Engineer: The target is the bacterial addiction module toxin RelE: MRYSVVFTVAAAEDFRQLDGSLKEPVSKQLRKLETAPRLGEHLGNRAGLDLTGYYKLYVAKKSIRIVYRIIDHEILVEVVAIGRREDLTIYQEALKRLKHKNR

The starting design is an 88-residue minibinder: MLELKKKFILPKGRARIIVEDLDTGEELVLDLFRSKDGKIITVETNENVYIIDLDDDRAMGPASLNNPDAKRMLEAILEFVKKWLESQ

Computed backbone of the complex, before any changes:
């Protein structure tokens, strides 16, 4: 079963802002999600945020964190945020980005 | 459908390509990057990113489930890149 991997508009901007040397490693890691959507770590509830269905995946010696969610009934992986591991706001940002969908 | 207008070949597997979207008449700037093994093409536009797997004829791109224009553009990008690579 192969999942479709898609980007939110904001995650696409995160990708474009990556240093050029990181774009290929990030691209290759994301491609693995097509056949292994649960490669990342499930997040669940964290620090008062309900991140059920969200996952994190590290890239480039854990310098980059990818936040994505799995929508199994659509056979879909949606990349929501890409950022430096030190970015402590990435989970709040990911949820904020989702709330803007369709409005 | 995207029609090639002008191209700039850049070092390290990069290219900047200007196309016309024949459905809208608008020009787009595509920044293409090919992976070292040649199997993945990344295409950046002003607002979007497309990652194309040449072996599987598949692409990652904008979330297209709620936007038919996004789906049309994803397909147009994929078709253009395939033709572009055949012409190399």
């Amino acid at each position: 079963m192969r999942y479709s991997v898609v980007f939110t508009v904001a995650a696409a901007e995160d990708f474009r802002q990556l240093d050029g040397s990181l774009k290929e490693p990030v691209s290759k890691q994301l491609r693995k999600l097509e056949t292994a959507p649960r490669l990342g770590e499930h997040l669940g509830n964290r620090a008062g945020l309900d991140l059920t269905g969200y996952y994190k995946l590290y890239v480039a010696k854990k310098s980059i964190r990818i936040v994505y969610r799995i929508i199994d009934h659509e056979i879909l992986v949606e990349v929501v945020a890409i950022g430096r591991r030190e970015d402590l706001t990435i989970y709040q940002e990911a949820l904020k980005r989702l709330k803007h969908k369709n409005r | 459908m995207l029609e090639l207008k002008k191209k700039f070949i850049l070092p390290k597997g990069r290219a900047r390509i200007i196309v016309e979207d024949l459905d809208t008449g608008e020009e787009l700037v595509l920044d293409l990057f090919r992976s070292k093994d040649g199997k993945i093409i990344t295409v950046e536009t002003n607002e979007n990113v497309y990652i194309i797997d040449l072996d599987d004829d598949r692409a990652m791109g904008p979330a297209s489930l709620n936007n038919p224009d996004a789906k049309r553009m994803l397909e147009a990008i994929l078709e253009f890149v395939k033709k572009w690579l055949e012409s190399q």

How does it sit?

Analyst: Every structure and outcome here is a computed prediction, not a measurement. The binder lays a sheet against the target's helices, and the backbones of its G61 and A63 hydrogen-bond to target strand residue F7. Binder V49, I51 and M60 cover a hydrophobic patch formed by target V5, F7, A12, F15 and L30. Around them, binder D37, E44, D53 and D56 form salt bridges with the target's lysines and arginines.

Engineer: Binder M60 rests against target V5, L30 and R31. What does M60W do?

Analyst: Predicted affinity falls sharply, and the model cannot place the binder reliably. Tryptophan is probably too bulky for the space between the target's strand and helix.

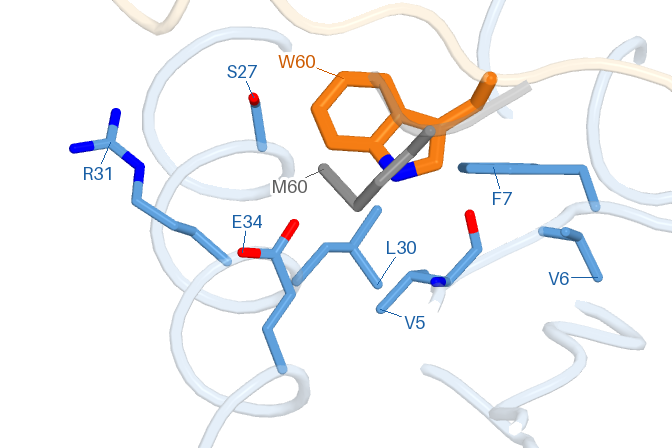
M60W near target V5, L30 and R31, with the old side chain gray, the new one orange and target residues blue. Throughout, dashed lines are the polar contacts of just the one model drawn; the text counts only contacts that most of the models share.

Engineer: Binder S35 touches target E24, and V49 touches target A12, F15 and R16. What about S35R with V49G?

Analyst: The predicted effect is strongly negative, with no dependable pose. Glycine would remove hydrophobic packing, but this variant cannot separate the two substitutions.

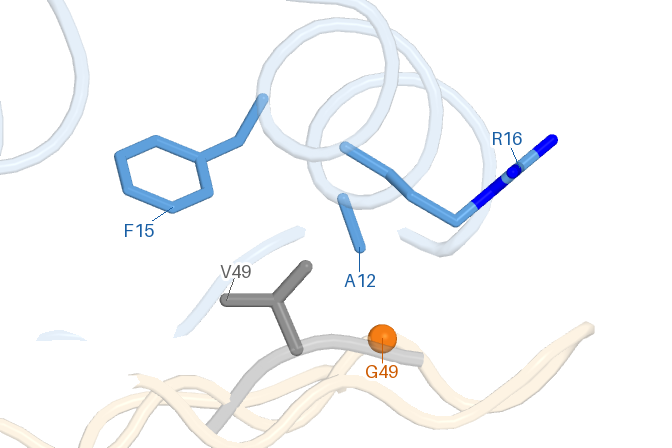
V49G beside target A12, F15 and R16.

Engineer: Suppose that valine is enlarged, V49W, together with L65F, in a loop where leucine grazes target E74?

Analyst: By the model, this variant is far less likely to bind. No clear arrangement emerges. Tryptophan may crowd the target helix, though L65F could contribute.

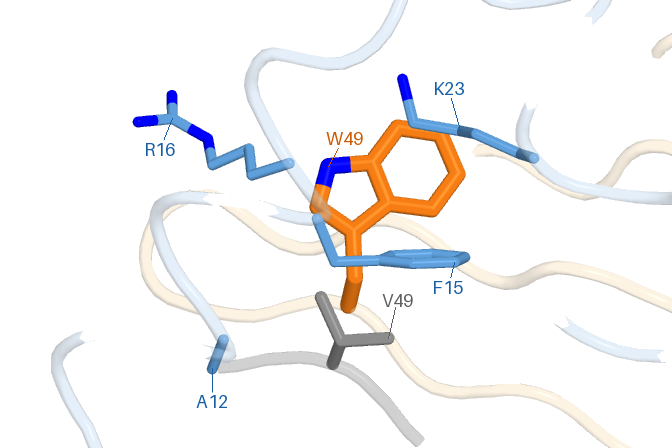
V49W beside target A12, F15, R16 and K23.

Engineer: And V49G alone, where valine meets target A12, F15 and R16?

Analyst: Predicted affinity decreases greatly. This substitution is enough to leave the pose uncertain, which suggests that valine's nonpolar packing helps anchor the sheet.

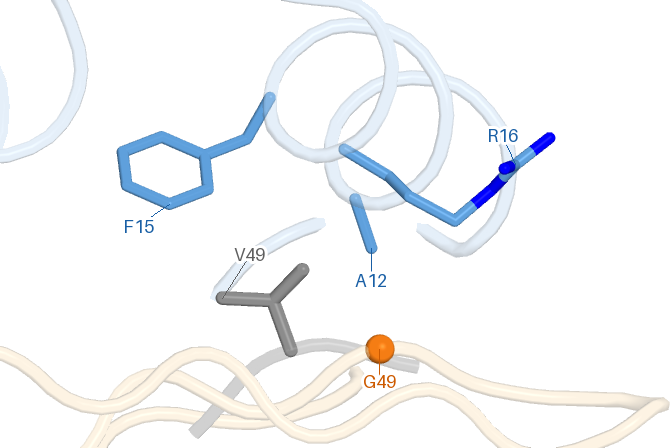
V49G with target A12, F15 and R16.

Engineer: Binder I51 lies against target F7, F15 and S27. What if I51T accompanies M60R, on the neighboring strand by target V5 and L30?

Analyst: Predicted affinity falls steeply, and the complex is poorly defined. Both substitutions bring polar groups to a greasy surface, probably at the cost of stripping away their water, but their separate effects are unknown.

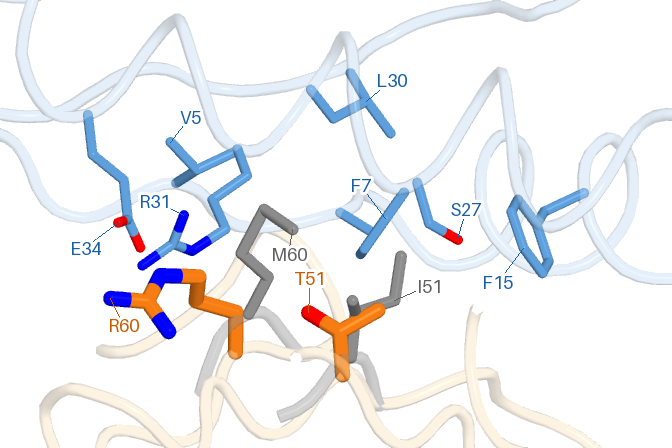
M60R and I51T, overlaid on the earlier design's pose, near target V5, F7, F15 and L30.

Engineer: In the binder's loops, N48 brushes target A12 and R16, and P62 brushes target V6 and F7. How does N48W with P62V fare?

Analyst: It has a large negative predicted effect and no trustworthy pose. Such light contacts do not explain that. Added bulk or the loss of proline's rigidity might.

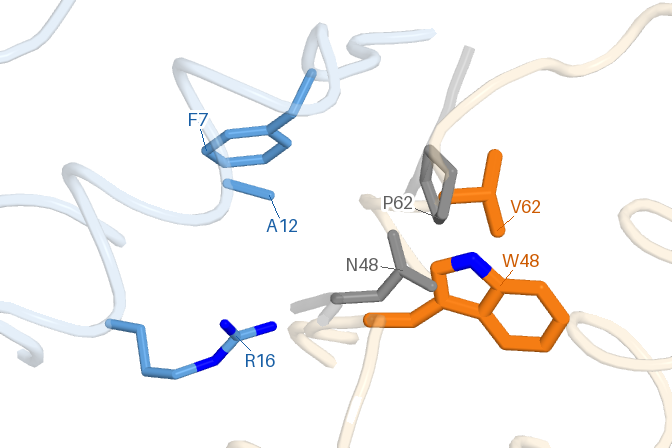
P62V and N48W near target F7, A12 and R16.

Engineer: Binder strand residue E44 leans on target R16 and forms a salt bridge with K23. What follows from E44K?

Analyst: A large decrease in predicted affinity, with the binder's placement in doubt. Lysine presumably turns attraction into repulsion beside those positive side chains.

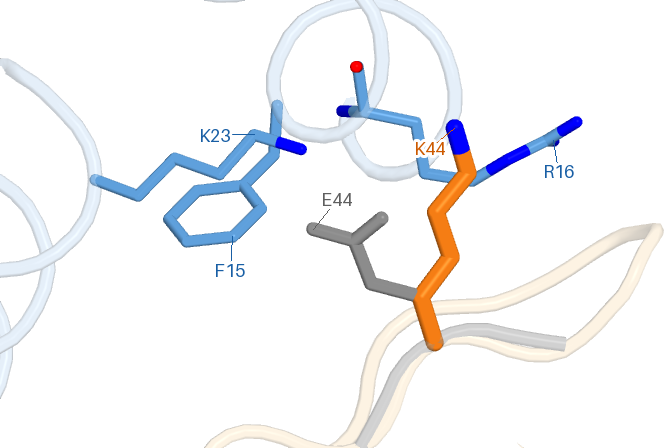
E44K, overlaid on the earlier design's pose, near target F15, R16 and K23.

Engineer: Binder R58 pairs with target E34 and lies against the like-charged R2. What about R58Y plus M60F, along the same strand over target V5 and L30?

Analyst: The model makes binding much less likely and finds no convincing fit. A lost salt bridge, an awkward ring at position 60, or both could be responsible.

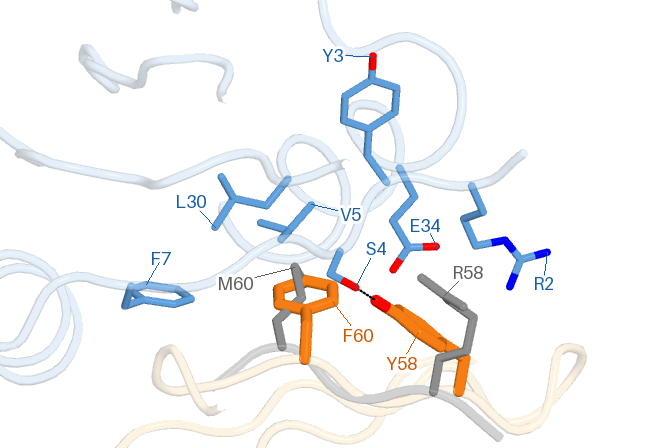
M60F and R58Y near target R2, V5, L30 and E34.

Engineer: What does L65Q do, where the binder's leucine only just reaches target E74?

Analyst: Predicted affinity rises, and this variant replaces the start as the working design. Q65 makes fuller contact with target E74. A polar amide probably suits that acidic neighbor better than leucine does, although no hydrogen bond is predicted.

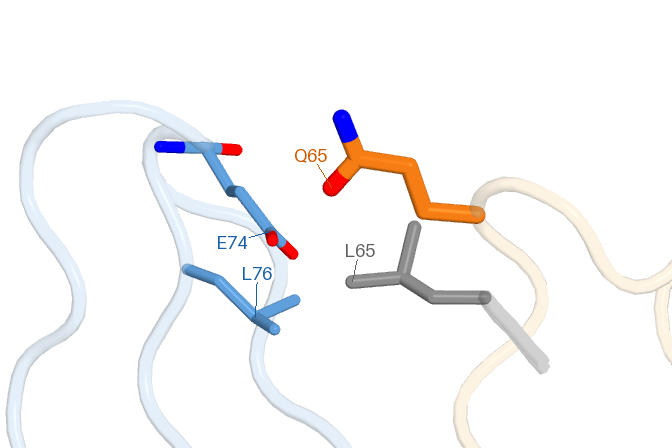
L65Q beside target E74 and L76.

Engineer: On that background, what about M60Y, replacing the methionine against target V5, L30 and R31?

Analyst: The predicted effect is heavily negative, and the pose becomes unreliable. As with tryptophan, a rigid aromatic ring seems not to fit.

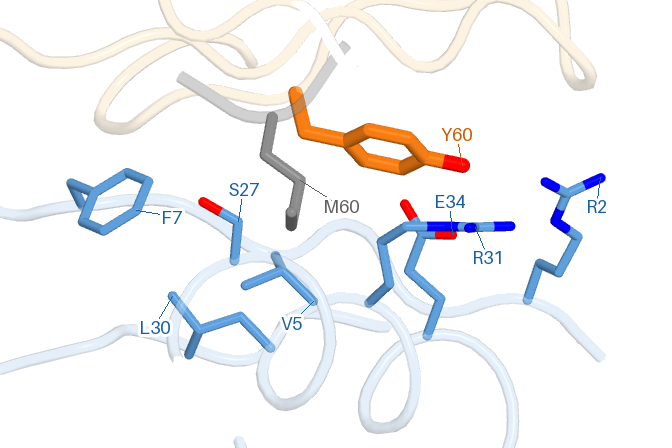
M60Y, overlaid on the earlier design's pose, near target V5, F7, L30 and R31.

Engineer: And M60I, facing those same target residues?

Analyst: Predicted affinity increases, so M60I joins L65Q in the working design. I60 keeps methionine's partners and adds target F7, while binder K36 now settles against target E24. A compact, branched side chain probably fills the hydrophobic space without crowding it.

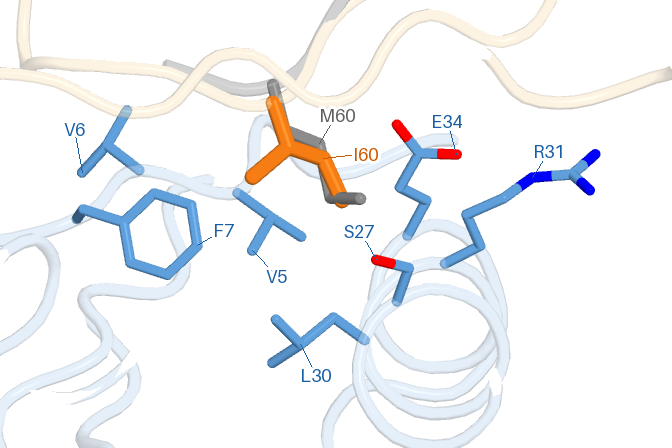
M60I among target V5, F7, L30 and R31.

Engineer: In this design's sheet, F33 only skims target E24, and I40 contacts target K28 and R31. What happens with F33M and I40L?

Analyst: The predicted effect is positive, and both enter the working design. M33 lies against target K23 and E24, and L40 adds target S27, although binder I51 loses contact with target F15. The new side chains may follow the helix surface more closely, but neither can be credited alone.

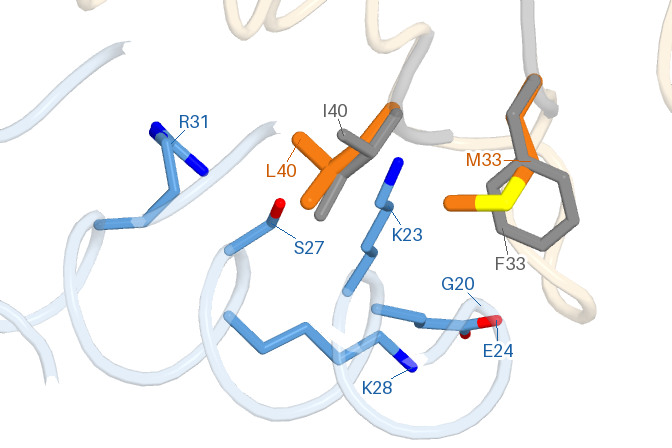
I40L and F33M along target K23, E24, S27, K28 and R31.

Engineer: Binder loop residue E47 has glancing contact with target A12 and R16. What about E47L?

Analyst: Predicted affinity is essentially unchanged, so the working design keeps E47. Leucine merely grazes target A12, suggesting that the position is too peripheral to matter much.

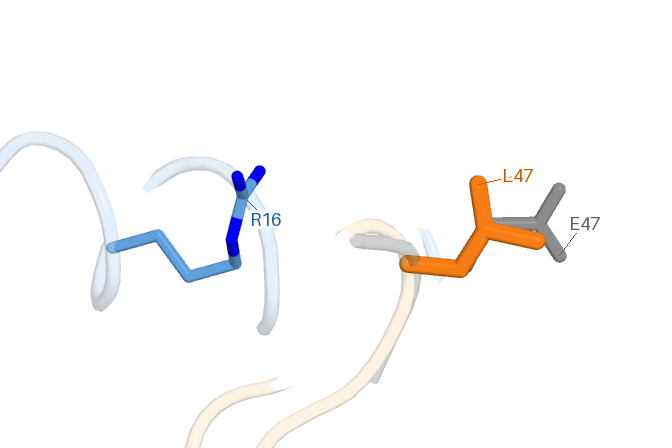
E47L near target R16.

Engineer: Binder G61 shares a backbone hydrogen bond with target F7. What does G61M do?

Analyst: Predicted affinity falls a long way. Yet that bond survives, and binder A63 regains a backbone bond to F7, so the contacts do not explain the result. Perhaps a side chain strains this closely paired strand.

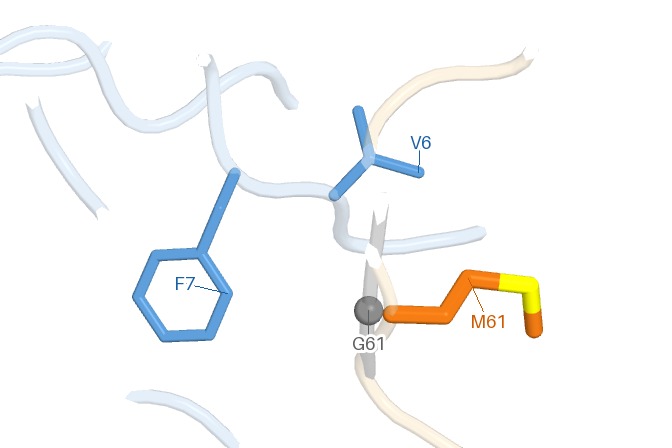
G61M beside target V6 and F7.

Engineer: Binder loop residue K36 rests on target E24 and hydrogen-bonds to it through its backbone. What if K36Q is combined with E47L, at the fringe by target A12 and R16?

Analyst: The predicted effect is about neutral, and neither is kept. Both positions retain their contacts. Glutamine offers the same backbone as lysine, which may explain the tolerance.

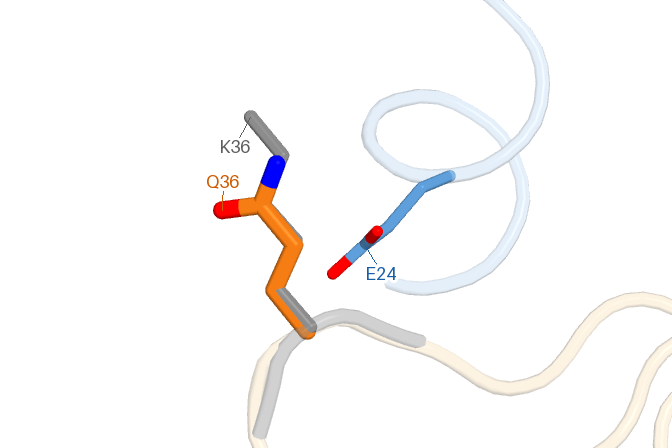
K36Q beside target E24.

Engineer: Binder loop residue D56 forms salt bridges with target R2 and R31, and I60 sits on target V5, F7, L30 and R31. What about D56W with I60W?

Analyst: That variant is much less likely to bind, by the model, and has no well-defined pose. Tryptophan at 60 is already unfavorable alone in the starting design, so any added cost of losing the salt bridges is uncertain.

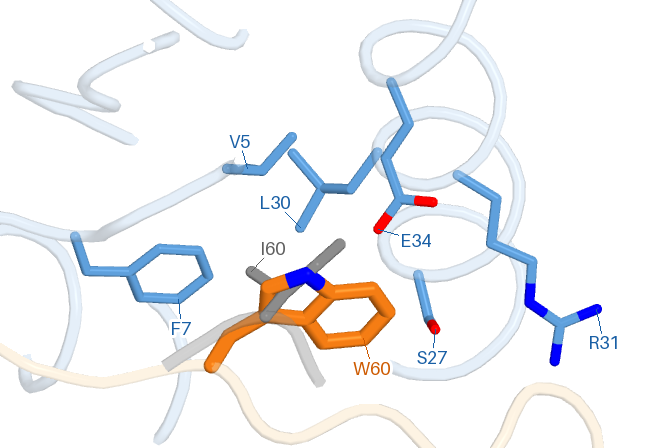
I60W among target V5, F7, L30 and R31.

Engineer: Which design comes out best overall?

Analyst: The working design with F33M, I40L, M60I and L65Q. Its interface is confidently modelled, and its predicted affinity is far above the start's. Its sequence is: MLELKKKFILPKGRARIIVEDLDTGEELVLDLMRSKDGKLITVETNENVYIIDLDDDRAIGPASQNNPDAKRMLEAILEFVKKWLESQ

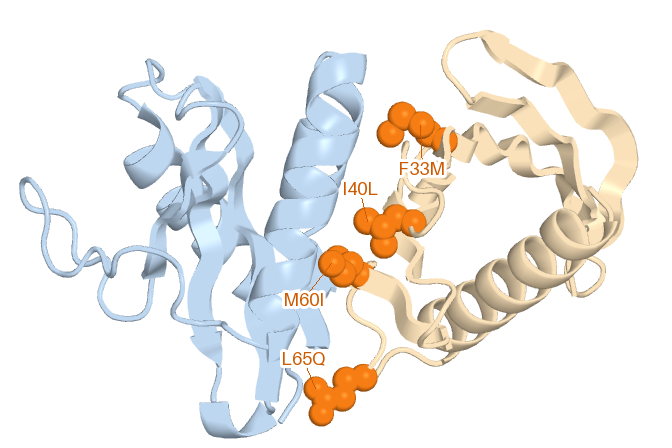
The whole final complex, with the target pale blue, the binder pale orange and the side chains changed by F33M, I40L, M60I and L65Q as orange spheres.

Engineer: What does this target want from a binder?

Analyst: The predictions favor a center of modestly sized aliphatic side chains, binder V49, I51 and I60, over the target's hydrophobic patch. Beside it they favor glycine at 61, pairing its backbone with target F7. Methionine at 33 and leucine at 40 together suit the target helix, and glutamine at 65 suits target E74. Positions 36 and 47 tolerate the substitutions tried.

Around the center, the predictions favor acidic residues facing the target's positive charges. The evidence is clearest for binder E44 against target K23, while the case for binder D37, D53 and D56 rests mainly on modelled salt bridges. The predictions argue against aromatic rings at 60, removing the side chain at 49, methionine at 61 and a positive charge at 44. Bulk at 49 and polar groups at 51 or 60 also look risky, though they appear only in combined substitutions.